# Substitutions in a minibinder against YrbA

The target was the YrbA protein from Oceanospirillaceae.

Target sequence: MQTCEVETIIQAAMPEADIDVSGEECNFTVAIISERFEGQNLMQRQKGVLALFEEPLKTGRLHALTIKAFTPAQYAEMQNTFLVQLES

Starting binder sequence: SVSLEEAKEMLRAFVENDYRPVRKKTKDGRTLLAVPFDDDDDGPIVAIIPEDENGEPIDVTYFNLAALLQ

Predicted complex (target, then binder):
């Protein structure tokens, strides 16, 4: 599979999401920012994204998939923490 | 995230533990947890979950067991 293929799959399921896909061949890391994750814990957010790739993982078209799923608030809070540390 | 070498070690331990959850502590203070992927057993998907020094999950990486151990 290719990064563009991975991104297309997620974008079709989550049209509102900001998506970043990195990696190569069969080993990918996806970072996804969407309001749909609001009120979900880490594992709930993970399962929602993982469901899109269950078949390629089971068949071996994907060897490894790392999922990083955030709400916009979680992402902004993480960035704000970094900014405060850098300004000190 | 988990290095390929760490992932292979965790997956070997998982298989040796009769496909049951395993935990190992890394030298850099993380704990790696390997667990089977929930509910569906049609394929050998294993989740590896690194936890920080406070025991909070960092992220999750999903592996096809056969593909990694070939």
């Amino acid at each position: 599979m290719q990064t563009c293929e991975v991104e297309t799959i997620i974008q079709a399921a989550m049209p509102e999401a900001d998506i970043d896909v990195s990696g190569e061949e069969c080993n990918f890391t996806v970072a996804i920012i969407s309001e749909r994750f609001e009120g979900q814990n880490l594992m709930q957010r993970q399962k929602g994204v993982l469901a899109l790739f269950e078949e390629p993982l089971k068949t071996g078209r994907l060897h490894a998939l790392t999922i990083k799923a955030f709400t916009p608030a979680q992402y902004a809070e993480m960035q704000n923490t970094f900014l405060v540390q850098l300004e000190s | 995230s988990v290095s390929l070498e760490e992932a292979k070690e965790m997956l070997r331990a998982f298989v040796e533990n009769d496909y049951r959850p395993v935990r190992k502590k890394t030298k850099d203070g993380r704990t790696l947890l390997a667990v089977p992927f929930d509910d569906d057993d049609d394929g050998p998907i294993v989740a590896i979950i690194p936890e920080d020094e406070n025991g909070e999950p960092i992220d999750v990486t999903y592996f096809n067991l056969a593909a990694l151990l070939q």

All structures and binding outcomes here were predicted from modelled complexes, not measured.

## D40S and N64D

The binder's loop residue Asp40 had no stable contact, while Asn64, on strand 4, hydrogen-bonded to the backbone of target Leu57, Lys58 and His63. Carrying D40S and N64D, the binder formed a weaker predicted interaction than the starting design, which remained the current lead.

Ser40 only grazed Lys58. Asp64 kept the main-chain bond to His63 but lost the others, probably because aspartate cannot donate hydrogen bonds to backbone carbonyls as asparagine's amide can.

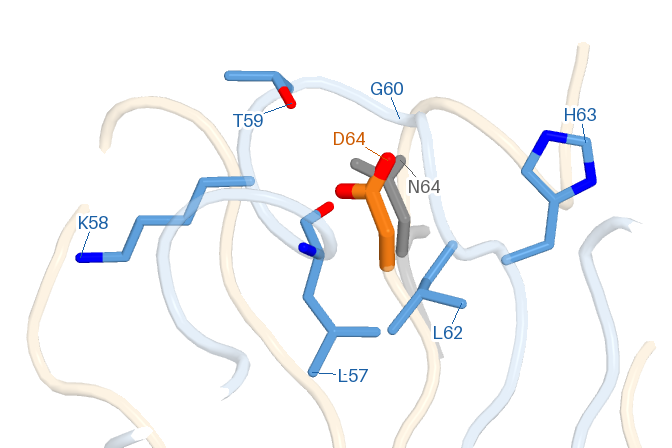
N64D, with the old side chain in gray, the new one in orange, and target residues including Leu57, Lys58 and His63 in blue. These views use one predicted model apiece and draw its polar contacts as dashes; the text goes by what most predictions agree on, which may be fewer bonds.

## F37Q, D38W and T61F

In a binder loop, Phe37 lay against target Leu50 and Glu54, and Asp38 had no regular partner. On strand 4, Thr61 hydrogen-bonded to target Thr66. Put simply, F37Q, D38W and T61F were predicted to make the binder stick far less tightly.

The mutant could not be placed reliably. Lost ring packing at 37 or the missing hydroxyl at 61 may have contributed.

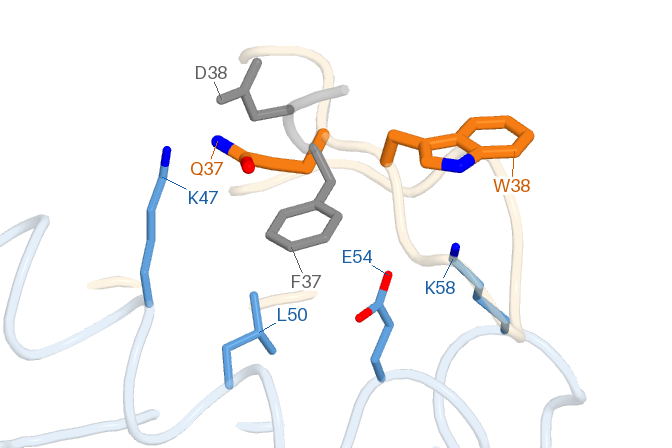
D38W and F37Q, overlaid on the earlier design's pose, near target Leu50 and Glu54.

## Y62V and N64Y

Binder Tyr62, on strand 4, hydrogen-bonded to target Gln46 and nestled against Leu50 and Ile67, while Asn64 held the target backbone. The Y62V and N64Y mutant was a far weaker predicted binder than the current lead.

No dependable complex emerged. Valine lacks tyrosine's reach, and tyrosine lacks asparagine's amide, so either substitution could have been costly.

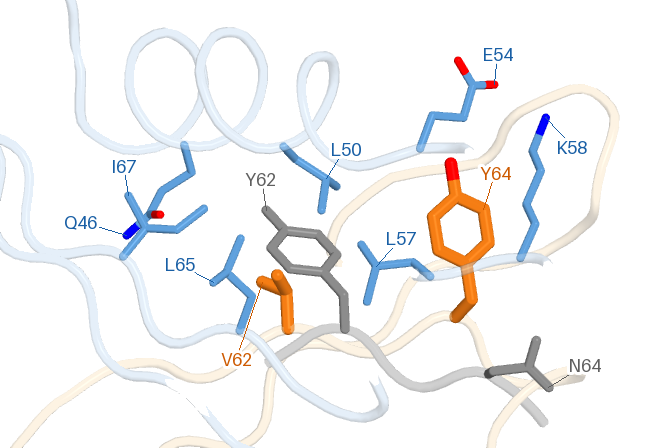
Y62V and N64Y with target Gln46, Leu50, Leu57 and Ile67.

## P57M, Y62D and N64Q

This mutant altered the same strand positions along with binder Pro57, a loop residue touching target Leu42. By the model's reckoning, the P57M, Y62D and N64Q mutant was a far weaker binder than the current lead.

Its position on the target was uncertain. One plausible penalty was bringing a charged aspartate up to the target's hydrophobic Leu50 and Ile67.

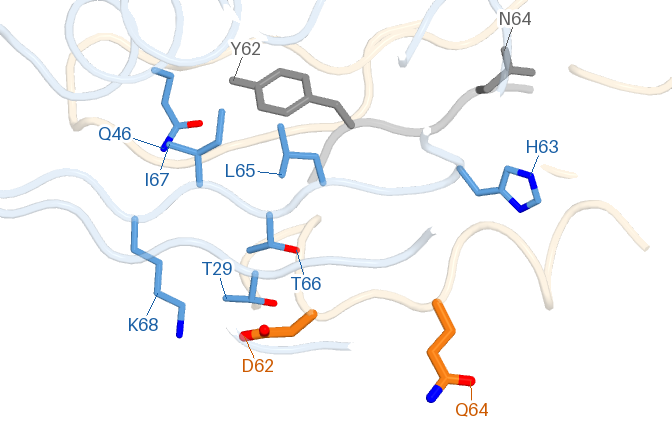
Y62D and N64Q, overlaid on the earlier design's pose, near target Gln46, His63 and Ile67.

## Y62W

Here only binder Tyr62 changed, at its site among target Gln46, Leu50 and Ile67. Y62W was likely an improvement in predicted binding, and this mutant became the current lead.

Trp62 preserved the hydrogen bond to Gln46, the packing with Leu50 and Ile67, and a main-chain bond to target Leu65. It also reached Met43 and Lys47 on the target helix. The larger indole probably covered more of this surface while still offering a hydrogen-bond donor.

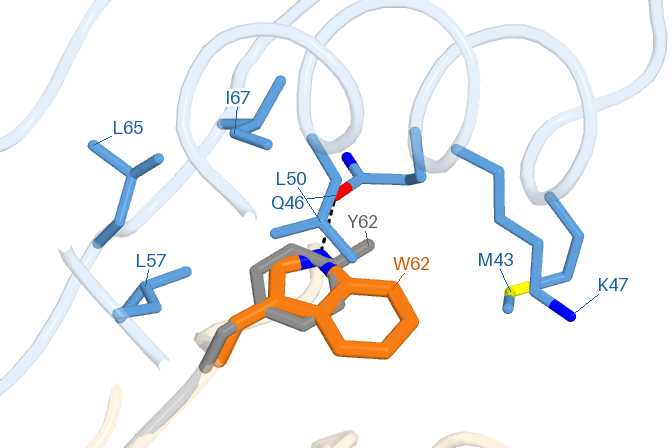
Y62W among target Met43, Gln46, Lys47, Leu50 and Ile67.

## V15L, P44K and W62I

Binder Val15, in helix 1, had no lasting target contact, loop residue Pro44 leaned on target Lys58, and Trp62 spanned the target's helix and strand. Carrying V15L, P44K and W62I, the binder formed a far weaker predicted interaction than the current lead.

No trustworthy arrangement was found. Isoleucine may have underfilled the tryptophan site, and Lys44 may have repelled Lys58.

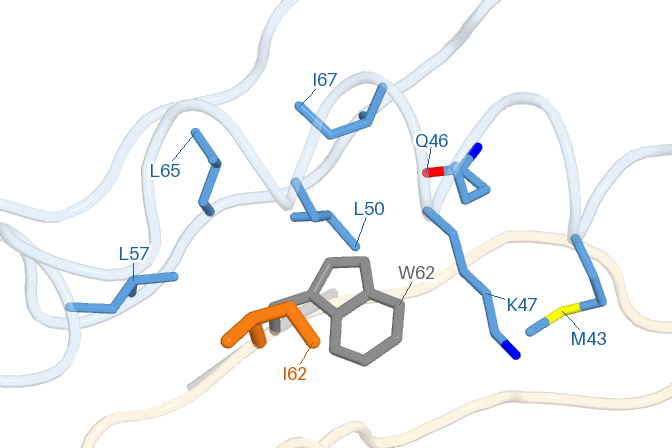
W62I with target Met43, Gln46, Leu50 and Ile67.

## D59I and W62Y

Binder Asp59, in a loop, rested against target Thr66, while Trp62 reached across to Met43 and Lys47. Put simply, D59I and W62Y made the binder stick far less tightly in the prediction.

The complex was too uncertain to read. Restoring tyrosine presumably surrendered the earlier gain, but the starting design had accommodated that residue, so D59I probably did harm too.

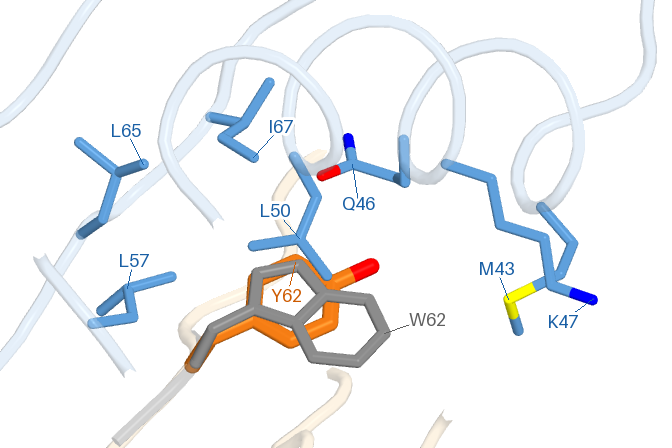
W62Y with target Met43, Gln46, Lys47 and Leu50.

## I45R and T61I

Binder Ile45, on strand 3, sat against target Leu57 and Lys58, and Thr61 bonded to target Thr66. The I45R and T61I mutant was computed to be a far weaker binder than the current lead.

It had no convincing placement. Arginine may have brought an unwelcome positive charge near Lys58, while isoleucine kept threonine's branching but lacked its hydroxyl.

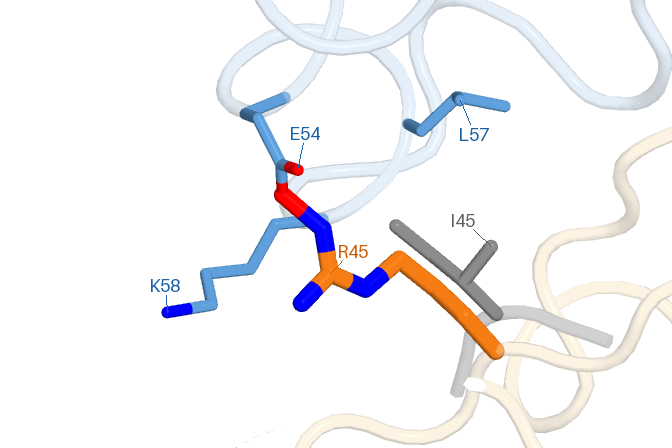
I45R near target Glu54, Leu57 and Lys58.

## F37H and D38E

Binder Phe37 touched target Leu50 and Glu54 without hydrogen bonding, and Asp38 had no consistent contact. By the model's reckoning, the F37H and D38E mutant was a stronger binder than the current lead, and both substitutions were carried forward.

His37 retained the packing and added a hydrogen bond to Glu54, plus a backbone-mediated one with target Lys47. A polar ring plausibly suited this partly charged patch. Glu38 lay near the like-charged Glu54, hardly an obvious benefit, but neither substitution was tested alone.

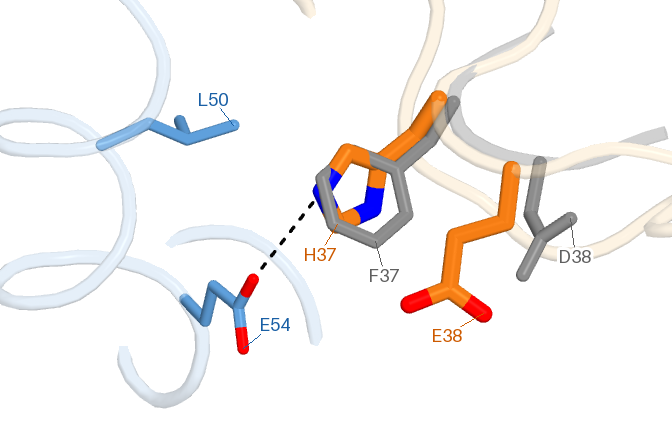
F37H and D38E beside target Leu50 and Glu54.

## D59G and N64W

Binder Asp59 now only skimmed target Thr66, Ile67 and Lys68, whereas Asn64 still bonded to the target backbone. D59G with N64W was likely a major setback for predicted binding.

Gly59 brushed Ile67, and Trp64 lay against target Leu57 and Lys58 without any of asparagine's hydrogen bonds. Binder His37 also lost Glu54 while gaining packing with Lys47. Added bulk apparently could not replace the polar contacts, and glycine may have loosened the loop.

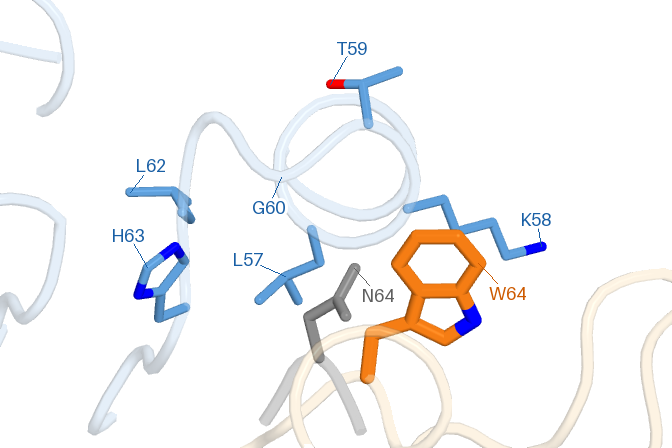
N64W near target Leu57, Lys58 and His63.

## P57V, T61N and N64W

Binder Pro57 touched target Leu42, Thr61 engaged Thr66, and Asn64 gripped the backbone around Leu57. Carrying P57V, T61N and N64W, the binder formed a weaker modelled interaction than the current lead.

Val57 and Asn61 preserved their predecessors' contacts. Trp64 touched target Leu57, Lys58 and Gly60 but again made no hydrogen bonds, which made it the likeliest cause.

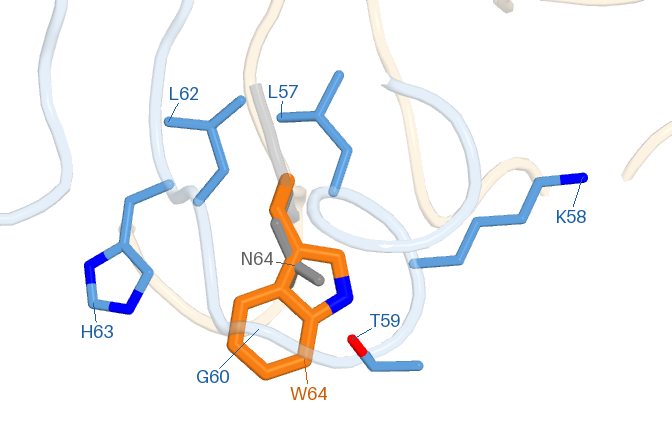
N64W with target Leu57, Lys58 and Gly60.

## H37F and W62I

Binder His37 hydrogen-bonded to target Glu54, and Trp62 covered target Met43, Leu50 and Ile67. Put simply, H37F and W62I were expected to make the binder stick far less tightly.

No reliable complex resulted. Phenylalanine had served at 37 in earlier leads, so suspicion fell mainly on the loss of the aromatic ring at 62.

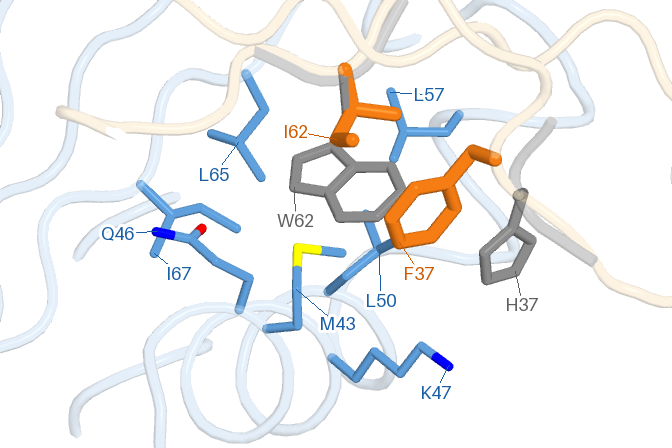
W62I and H37F with target Met43, Gln46, Leu50 and Ile67.

## D18G, G43P and P44A

Of the binder loop residues Asp18, Gly43 and Pro44, only the last consistently touched the target, at Lys58. The D18G, G43P and P44A mutant was a stronger predicted binder than the current lead and replaced it.

Ala44 still met Lys58, Gly18 and Pro43 had no stable partners, and binder Asn64 gained packing against target His63. These contacts explained little. Shifting the proline may have favored a useful loop shape.

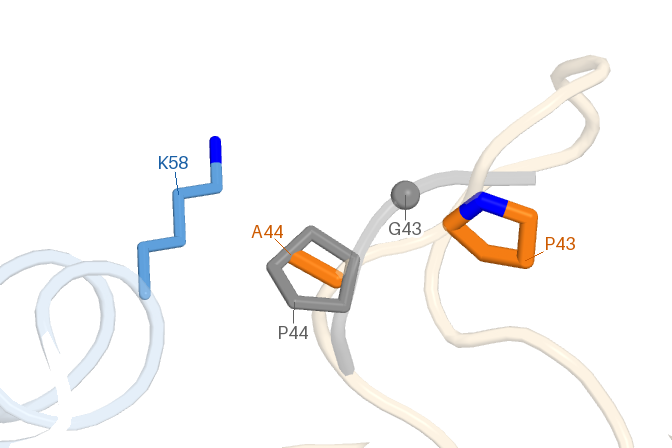
P44A and G43P near target Lys58.

## V60L

Binder Val60, on strand 4, touched target Gln46 and paired its backbone with Ile67. By the model's reckoning, the V60L mutant was a weaker binder than the current lead.

Leu60 kept those contacts and reached target Leu42 and Met43, while binder Asn64 lost its packing with His63. The extra reach brought no net benefit, perhaps because the compact, beta-branched valine better suited a strand.

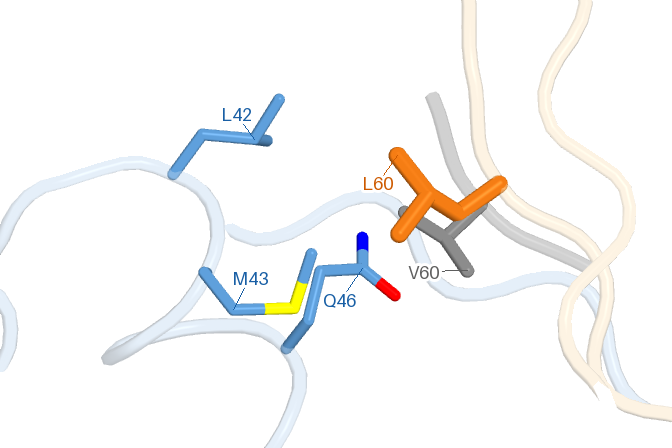
V60L beside target Leu42, Met43 and Gln46.

## E6D and L68I

Neither Glu6 in the binder's helix 1 nor Leu68 in helix 2 had a persistent target contact. E6D with L68I was likely an improvement in predicted binding, and both joined the current lead.

Asp6 remained uninvolved and Ile68 merely grazed target His63, leaving the gain unexplained. Binder Asn64 lost its His63 packing here too, so that contact seemed dispensable.

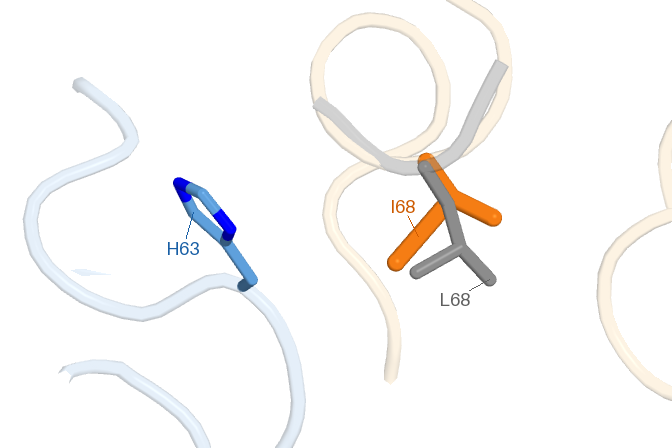
L68I near target His63.

## T61N and A67Y

Binder Thr61 both packed against and hydrogen-bonded to target Thr66, and Ala67, in helix 2, touched target His63. Carrying T61N and A67Y, the binder formed a far weaker predicted interaction than the current lead.

Asn61 kept only the hydrogen bond, and Tyr67 contacted target Gly60 and His63. Binder Val60 now touched Leu42 but lost its main-chain bond to Ile67. Either substitution might have disturbed the strand pairing.

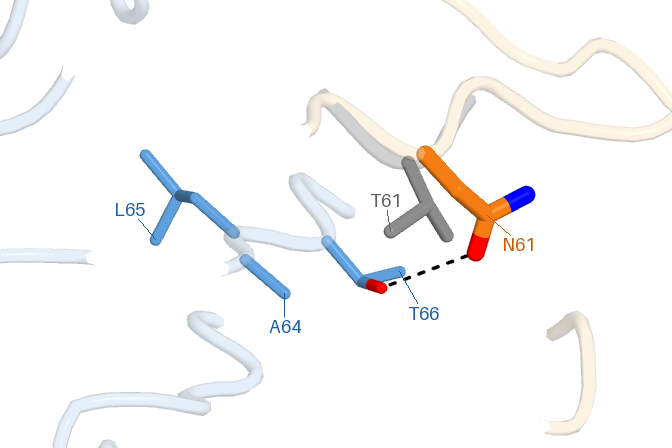
T61N beside target Ala64, Leu65 and Thr66.

## E9R and E38D

Binder Glu9, in helix 1, had no regular target partner, and Glu38 sat near the similarly negative target Glu54. Put simply, E9R and E38D were predicted to make the binder stick less tightly.

Neither new residue made a lasting contact. Removing the apparent repulsion should have helped, so the contacts did not account for this result.

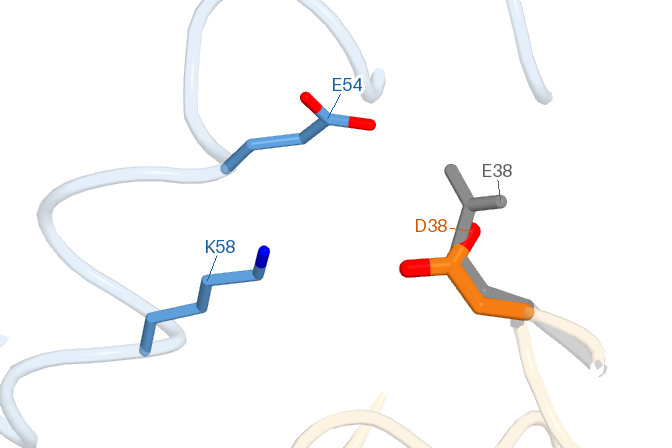
E38D with target Glu54 and Lys58.

## The final design

The best design was the E6D and L68I mutant, which also inherited Y62W, F37H, D38E, D18G, G43P and P44A. It was predicted to bind far better than the start, with a confidently modelled interface.

Final sequence: SVSLEDAKEMLRAFVENGYRPVRKKTKDGRTLLAVPHEDDDDPAIVAIIPEDENGEPIDVTWFNLAAILQ

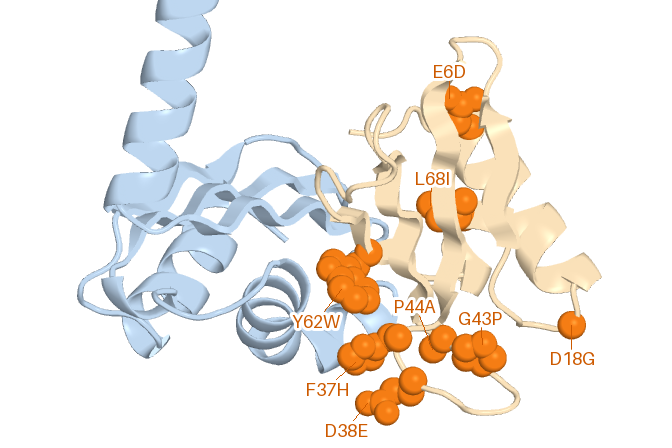
The final complex, with the target in pale blue, the binder in pale orange, and side chains that differ from the start as orange spheres.

## What YrbA wanted from a binder

The predictions favored a binder strand paired with the target backbone, with positions 60, 62 and 64 bonding to Ile67, Leu65 and His63, respectively. Along that strand they preferred a compact valine at 60, threonine at 61 facing target Thr66, and asparagine at 64 to bond with the backbone of Leu57 and Lys58. The clearest preference was for a large, hydrogen-bonding aromatic at 62, where tryptophan engaged target Met43, Gln46, Leu50 and Ile67.

Around this core, the favored design had a polar ring at 37 for target Leu50 and Glu54, a hydrophobic residue at 45 for Leu57 and Lys58, and a small one at 67 beside His63. Binder Pro57 and Phe63 added packing with target Leu42 and Ala64.

The predictions disfavored leucine at 60, along with mutants that lost the ring at 62, replaced Asn64 or Thr61, or put positive charge near target Lys58. Apart from V60L, those warnings came from combined substitutions and were therefore less certain.